The surface this nanobody covers is a mostly helical patch on YdaS, the antitoxin of the YdaST toxin-antitoxin system from Novosphingobium. A tryptophan, a proline and several leucines make it largely hydrophobic, with serines, arginines and glutamates alongside. Everything said here about binding, structures and outcomes alike, is computed rather than measured.

The target sequence is: MRMDHQTIITDLGGIRALARKLGHNSHTTVQAWFDRNRIPLDRWEEVLGAAKNEGSALSVSDLLPQELRDAAA

The starting nanobody is: EVQLVESGGGLVQAGDSLRLSCTASGRISLSPASAWFRQAPGKEREFVSVIFWGVPLFDYADSVRGRFSISADSAKNTVYLQMNSLKPEDTAVYYCAVFQELPSSSNSPWTPKVHWGQGTQVTVSS

Structure prediction before any mutation:
């Protein structure tokens, strides 16, 4: 069962840690993702790259919103 | 209007290969991501593979990793799924999906706009 994007951000070390892993100048972009429980689709590549660099098993399917999988049913 | 058309399905034997195509028509953009899903009888639709346009990012479900390969041809507005070493467990209707997300102009809960094709049947006999 895929967790929401807030949980994904927390699992990658939290807002500030993820922002540092992504090379952002500040945490404000990741903070916005967290507050809205939404990592924009055009940001998935960089998040997956950061996750892979730290040995996380995070995959694209983990980022897919539950409603996409449920809409298929 | 806007349609995704899958093709390339069929009946094959275990060990065979098939190549699925998904072509967008109308005003559908295949960017930023296109994907394949499948649904076997009596099961929920499951993720198979995804490709991001313009960047070399791909992913696969564990059940198909190493056997399936996703690719894209921007000139033809088409995404492909090459399926090798097919197994009876791969029997399903395969659906093309494209993910579109409006630029962050909305504060509503995150819901990507997804366009689905009509599906193409793949049947793998033992």
């Amino acid at each position: 069962m895929r967790m929401d994007h807030q949980t994904i951000i927390t699992d990658l070390g939290g807002i500030r840690a993820l922002a540092r892993k992504l090379g952002h100048n500040s945490h404000t972009t990741v903070q916005a993702w967290f507050d809205r429980n939404r990592i924009p689709l055009d940001r998935w590549e960089e998040v997956l790259g950061a996750a892979k660099n730290e040995g996380s098993a995070l995959s694209v399917s983990d980022l897919l919103p539950q409603e996409l999988r449920d809409a298929a049913a | 209007e806007v349609q995704l058309v899958e093709s390339g399905g069929g009946l094959v034997q275990a060990g065979d290969s098939l190549r699925l195509s998904c072509t967008a028509s109308g005003r559908i953009s295949l960017s930023p991501a296109s994907a394949w899903f499948r649904q076997a009888p009596g099961k929920e639709r499951e993720f198979v593979s995804v490709i991001f346009w313009g960047v070399p990012l791909f992913d696969y479900a564990d059940s198909v990793r190493g056997r399936f390969s996703i690719s894209a041809d921007s000139a033809k507005n088409t995404v492909y799924l090459q399926m090798n070493s097919l197994k009876p467990e791969d029997t399903a209707v395969y659906y093309c999906a494209v993910f579109q997300e409006l630029p962050s102009s909305s504060n509503s809960p995150w819901t990507p706009k997804v366009h689905w094709g009509q599906g193409t049947q793949v049947t793998v006999s033992s």

Numbering runs sequentially along each chain, with no antibody scheme. Target residues are always marked as such, and all others belong to the binder. Each variant is built on and compared with the parent sequence, meaning the best design up to that point.

D59M, in CDR2, comes out behind in the prediction. The aspartate lies against target V60 and hydrogen bonds to its backbone. Methionine is longer and uncharged, which may suit that spot poorly, but the variant cannot be placed reliably on the target, so its contacts are unknown.

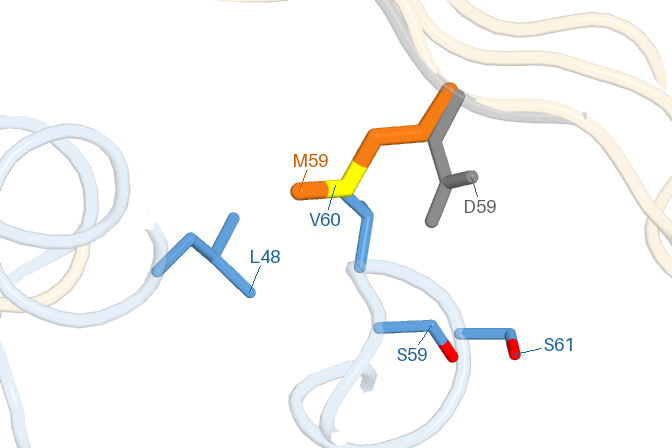
D59M laid onto the parent's pose near target L48, S59, V60 and S61, with the old side chain gray, the new one orange and target residues blue. These views use one predicted model apiece and draw its polar contacts as dashes; only those that persist from model to model count as bonds in the text.

The triple substitution D59I/E101L/N107E also falls behind the parent sequence. Besides the aspartate, it removes CDR3's E101, which forms a salt bridge with target R38 and a hydrogen bond to the backbone of target L41. N107 only grazes target R36. Trading two polar anchors for hydrocarbon is a plausible cause, but with no dependable pose and three simultaneous changes, none can be singled out.

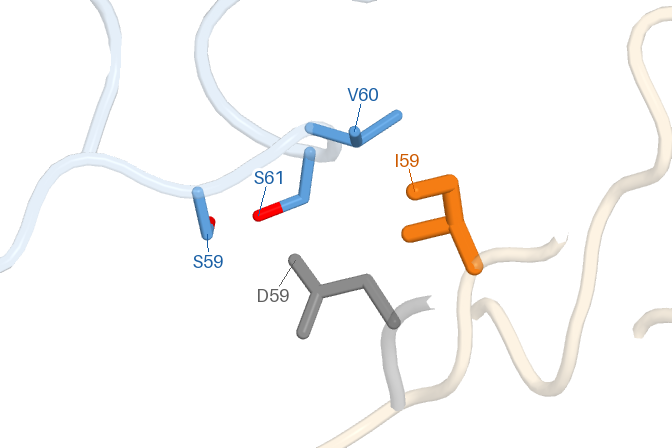
The D59I substitution with target S59, V60 and S61.

F99I, in CDR3, comes out level in the prediction and is not kept. Phenylalanine rests on target L64 and L68, while isoleucine reaches only the latter. A fairly large aliphatic side chain apparently serves about as well as the ring in this background.

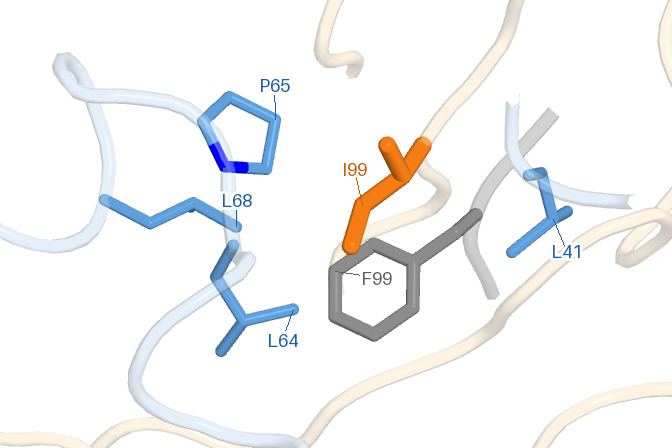
F99I with target L41, L64, P65 and L68.

With S104D, the prediction is essentially unchanged, so serine stays. This CDR3 position has no consistent partner in the parent, and aspartate gives it a salt bridge to target R36. An ion pair at the rim may gain little more than it costs to pull water off the two charges.

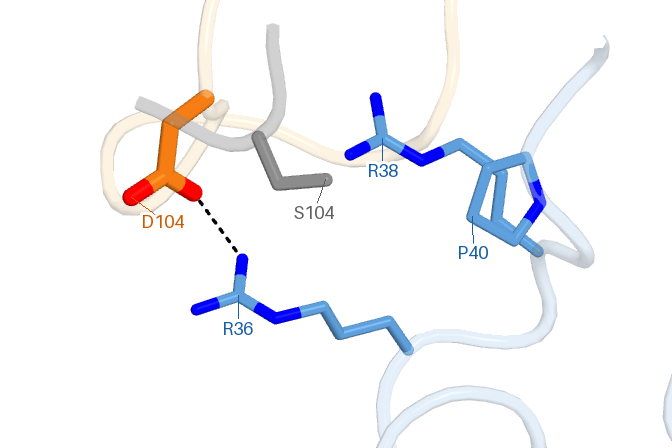
S104D with target R36, R38 and P40.

D59Y lands behind the parent sequence. A bulky aromatic replaces the small carboxylate that bonds to the backbone of target V60, and no trustworthy pose emerges. Tyrosine's hydroxyl can hydrogen bond, but it probably sits too far out to stand in for aspartate.

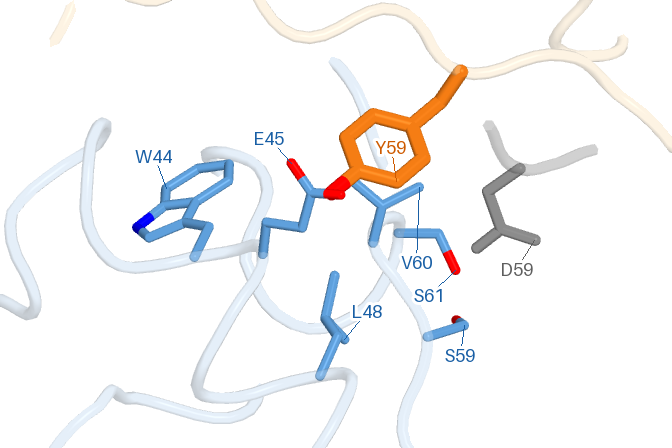
D59Y with target W44, E45, L48, S59, V60 and S61.

F52V, in CDR2, comes out ahead in the prediction and becomes the parent sequence. Phenylalanine contacts target W44 and V60, whereas valine sits against target L41 and W44. The binder shifts, bringing V50 onto target L64 and both F99 and L102 onto target P65. The likely reading is that a smaller side chain lets the surrounding residues settle onto the hydrophobic patch.

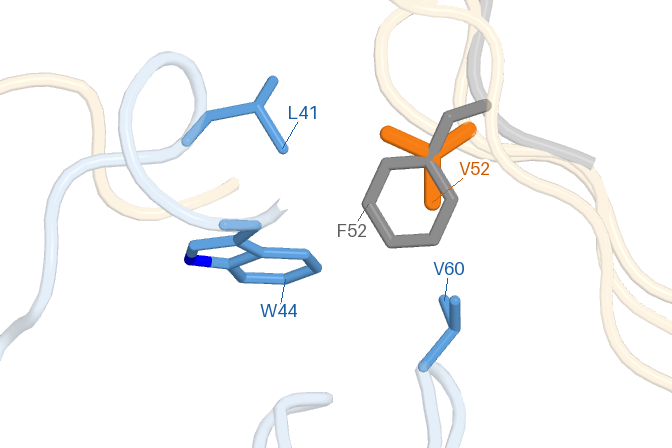
F52V with target L41, W44 and V60, the old binder laid onto the new pose.

P32R, in CDR1, moves the design ahead again and is carried forward. Proline rests on target L41, which arginine hardly brushes. The pose shifts: framework R45 reaches target A71, and F99 trades target L68 for target L41 and W44. Meanwhile L102 leaves target P65, and D59 loses a hydrogen bond to the backbone of target S61. The arginine's own contacts do not explain the gain.

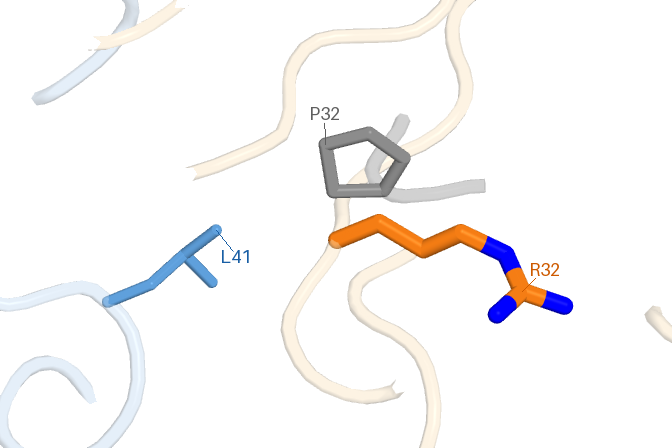
P32R beside target L41.

D59V comes out far behind in the prediction. In this parent the aspartate hydrogen bonds to target S59, which a valine side chain cannot do, and the variant has no well-defined placement. Being compact is evidently not enough at this position.

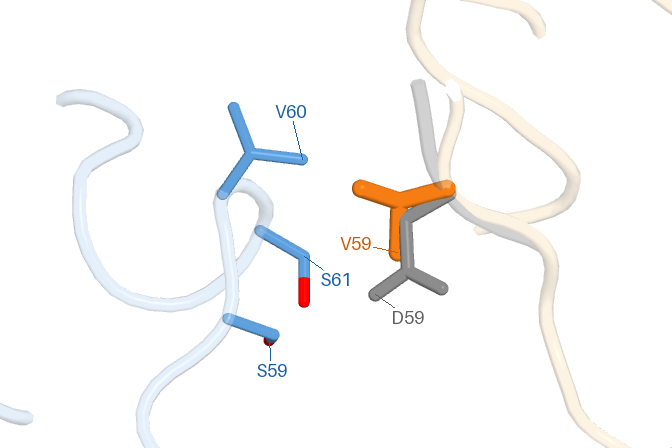
D59V laid onto the parent's pose, with target S59, V60 and S61.

V114E, in CDR3, trails the parent sequence. Valine lies against target E67 and L68, while glutamate only skims target A73 in a shifted pose. R32 gains a salt bridge to target D42, but E101 loses its bond to the backbone of target L41. A carboxylate is probably unwelcome beside a leucine and another glutamate.

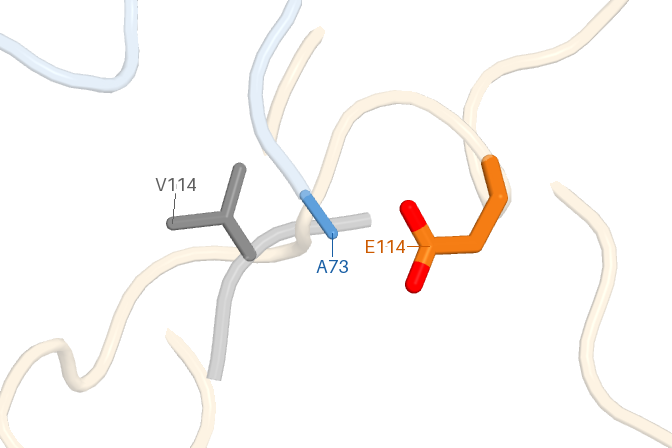
V114E near target A73, the old binder laid onto the new pose.

The prediction puts L57F behind as well. This CDR2 leucine fits against target W44, E45 and L48, along one helix. Phenylalanine keeps the last two but exchanges target W44 for target V60, and contacts elsewhere are both gained and lost. A flat ring may follow this helical surface less closely than leucine does.

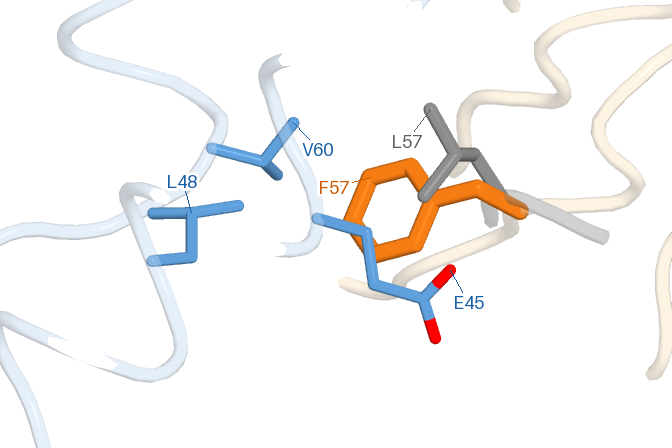
L57F with target E45, L48 and V60, the old binder laid onto the new pose.

V52Y comes out behind the parent sequence. Valine here touches only target W44, while tyrosine reaches target L41, W44 and E45 and hydrogen bonds to the backbone of target L41. However, L57 loses target E45 and R45 loses target A71. Both aromatics tried at position 52 fare worse than valine, suggesting that bulk here compromises the overall fit even when it adds local contacts.

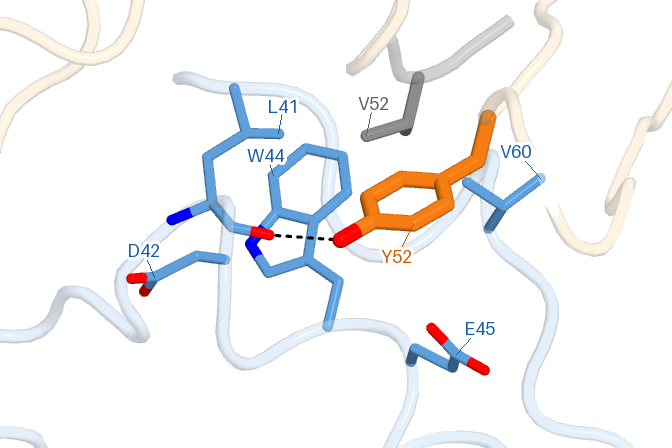
V52Y with target L41, D42, W44, E45 and V60.

A33L, in CDR1, pulls ahead in the prediction and joins F52V/P32R in the parent sequence. Alanine scarcely reaches target L41, whereas leucine nestles against target L41, W44 and P65, apparently filling hydrophobic space that a methyl group leaves empty. Among the accompanying changes, F99 moves from target W44 back to target L68, and D59 recovers its bond to the backbone of target S61.

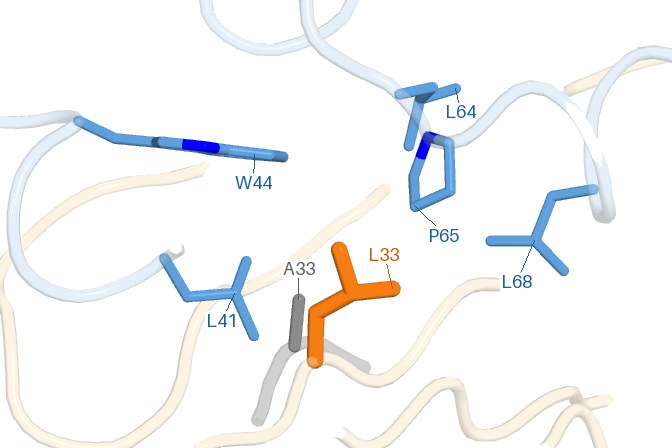
A33L with target L41, W44, L64, P65 and L68.

F99V drops behind the new parent. The ring spans target L41, P65 and L68, and valine retains only the last. Isoleucine also kept just that contact yet came out level, so the difference may lie in valine's smaller size or in the ring's altered role in this background.

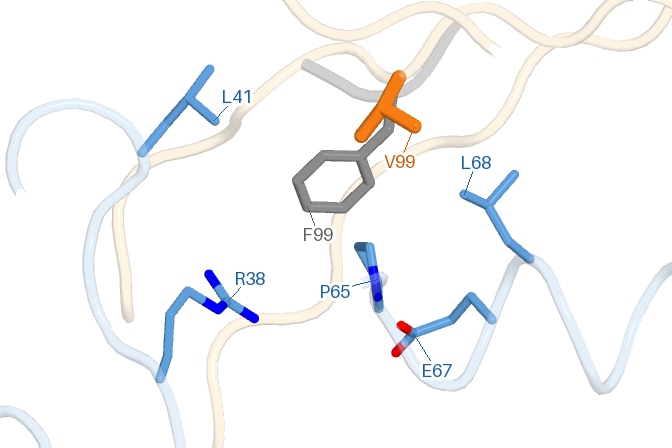
F99V with target R38, L41, P65, E67 and L68.

D59Q finishes far behind in the prediction. Aspartate hydrogen bonds to target S59 and S61, including the latter's backbone. Glutamine keeps those bonds and adds one to the backbone of target V60, though it no longer packs against that residue. These contacts do not explain so large a drop. Taken with the other substitutions here, the result suggests that aspartate's charge or short reach matters beyond hydrogen bonding alone.

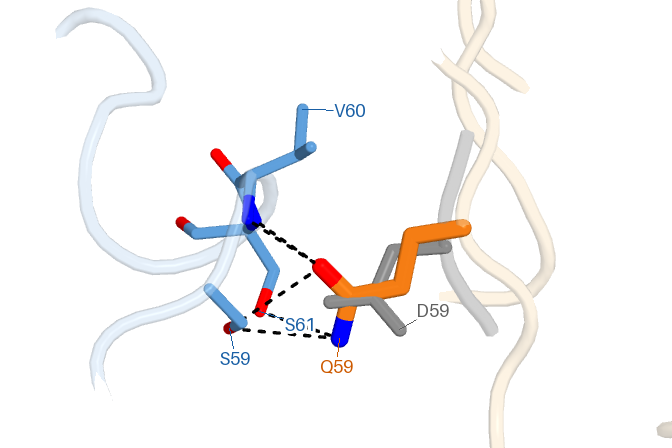
D59Q with target S59, V60 and S61.

E101G also leaves the design far behind the parent sequence. Glutamate lies along target P40 and L41 and bonds to the latter's backbone, while glycine makes no lasting contact. F99 loses target L41 too, and D59 loses its bond to the backbone of target S61. The glutamate probably anchors CDR3, and glycine's flexibility may compound its loss.

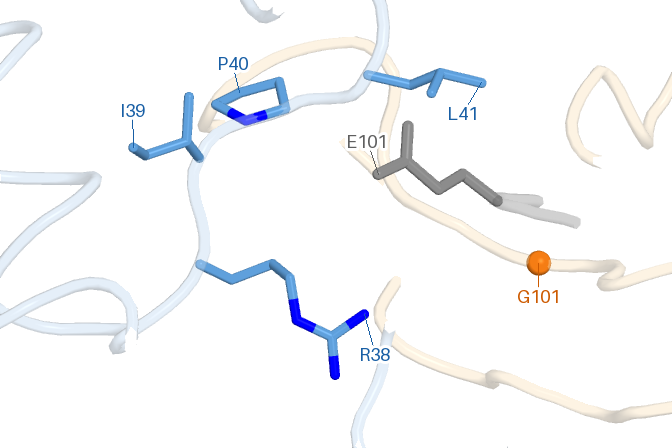
E101G with target R38, I39, P40 and L41.

W110L, in CDR3, is about even with the parent in the prediction and is not adopted. Tryptophan leans on target R36 and R38. Leucine finds no regular partner, although neighbouring P109 takes up the contact with target R36. The tryptophan's packing seems either to contribute little or to be readily compensated.

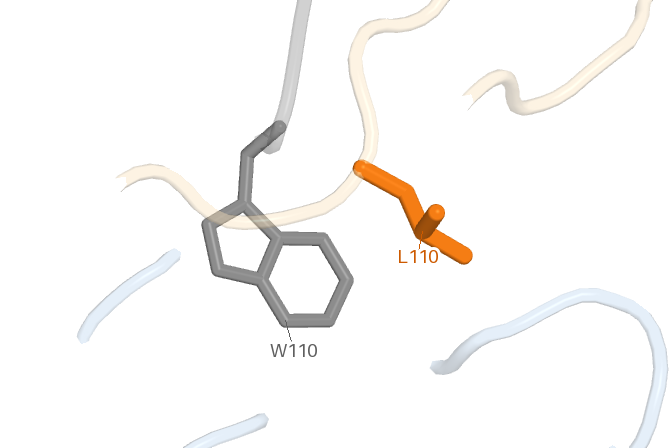
W110L, with the old binder laid onto the new pose and no target residue near enough to draw.

P56G/F99Y/P109L comes out ahead in the prediction, and all three substitutions enter the parent sequence. In CDR2, glycine gives up proline's contact with target E45. Y99 stays on target L41 and P65, leaves target L68 and adds a hydrogen bond to target R38. L109 lightly brushes target R36, where proline had no stable contact. A hydroxyl reaching a polar neighbour is an attractive explanation, but replacing two prolines could also let the loops relax, and no variant separates these effects.

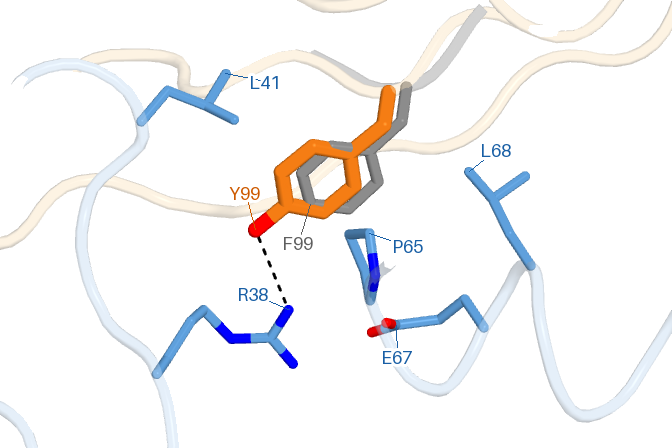
The F99Y substitution with target R38, L41, P65, E67 and L68.

L33I falls far behind in the prediction. In this parent, leucine rests on target W44, while isoleucine contacts target L41 and P65 instead. Y99 loses both its hydrogen bond to target R38 and its contact with target L41, and D59 stops packing against target S61. The two isomers are the same size, so shape is the likely cause: branching nearer the backbone may miss the tryptophan and disturb Y99.

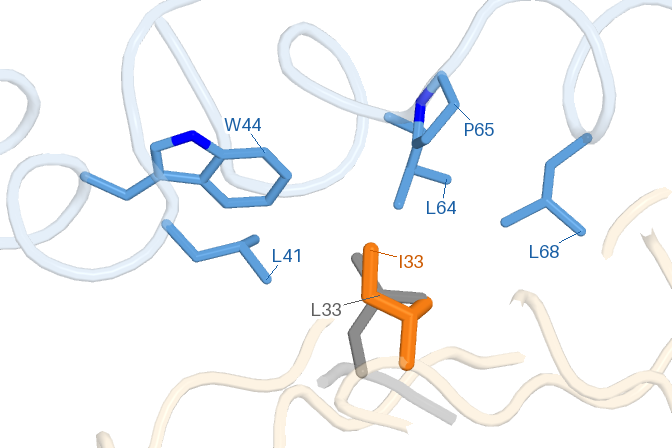
L33I with target L41, W44, L64, P65 and L68.

The best design overall carries P32R/A33L/F52V/P56G/F99Y/P109L. It comes out far ahead of the starting nanobody in the prediction, with a confidently modelled interface.

Its sequence is: EVQLVESGGGLVQAGDSLRLSCTASGRISLSRLSAWFRQAPGKEREFVSVIVWGVGLFDYADSVRGRFSISADSAKNTVYLQMNSLKPEDTAVYYCAVYQELPSSSNSLWTPKVHWGQGTQVTVSS

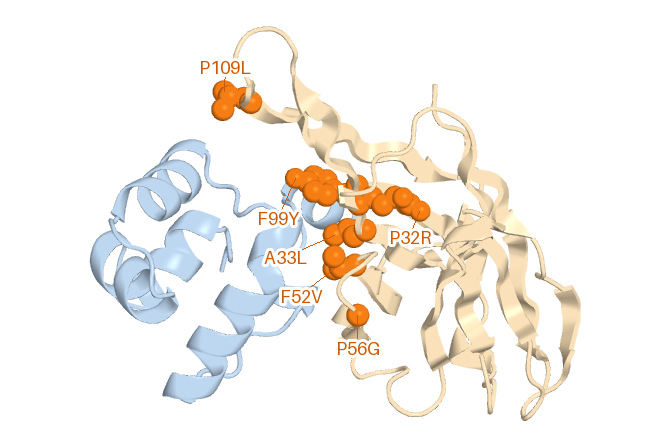
The whole final complex, with the target pale blue, the binder pale orange and side chains that differ from the start as orange spheres.

What the predictions favor against this target is a closely fitted hydrophobic centre flanked by polar anchors. Around target W44, that means leucine at binder position 33, a small valine at 52 and leucine at 57. Position 99 suits a large side chain over target L41 and P65, and tyrosine there also reaches target R38, though it was tried only together with G56 and L109. Arginine is preferred to proline at 32, for unclear reasons. F37, F47, V50 and W116 cover the stretch from target S61 to A72, but were never varied.

The anchors to keep are two acidic residues: D59 against target S59 and S61, and E101 against the backbone of target L41. The predictions argue against replacing that aspartate, even with glutamine, and against glycine at 101, aromatics at 52, phenylalanine at 57, isoleucine at 33, valine at 99 and glutamate in place of V114. They are largely indifferent to an added salt bridge with target R36 or to the loss of the tryptophan beside it, so side-chain shape in the centre deserves more attention than extra contacts at the rim.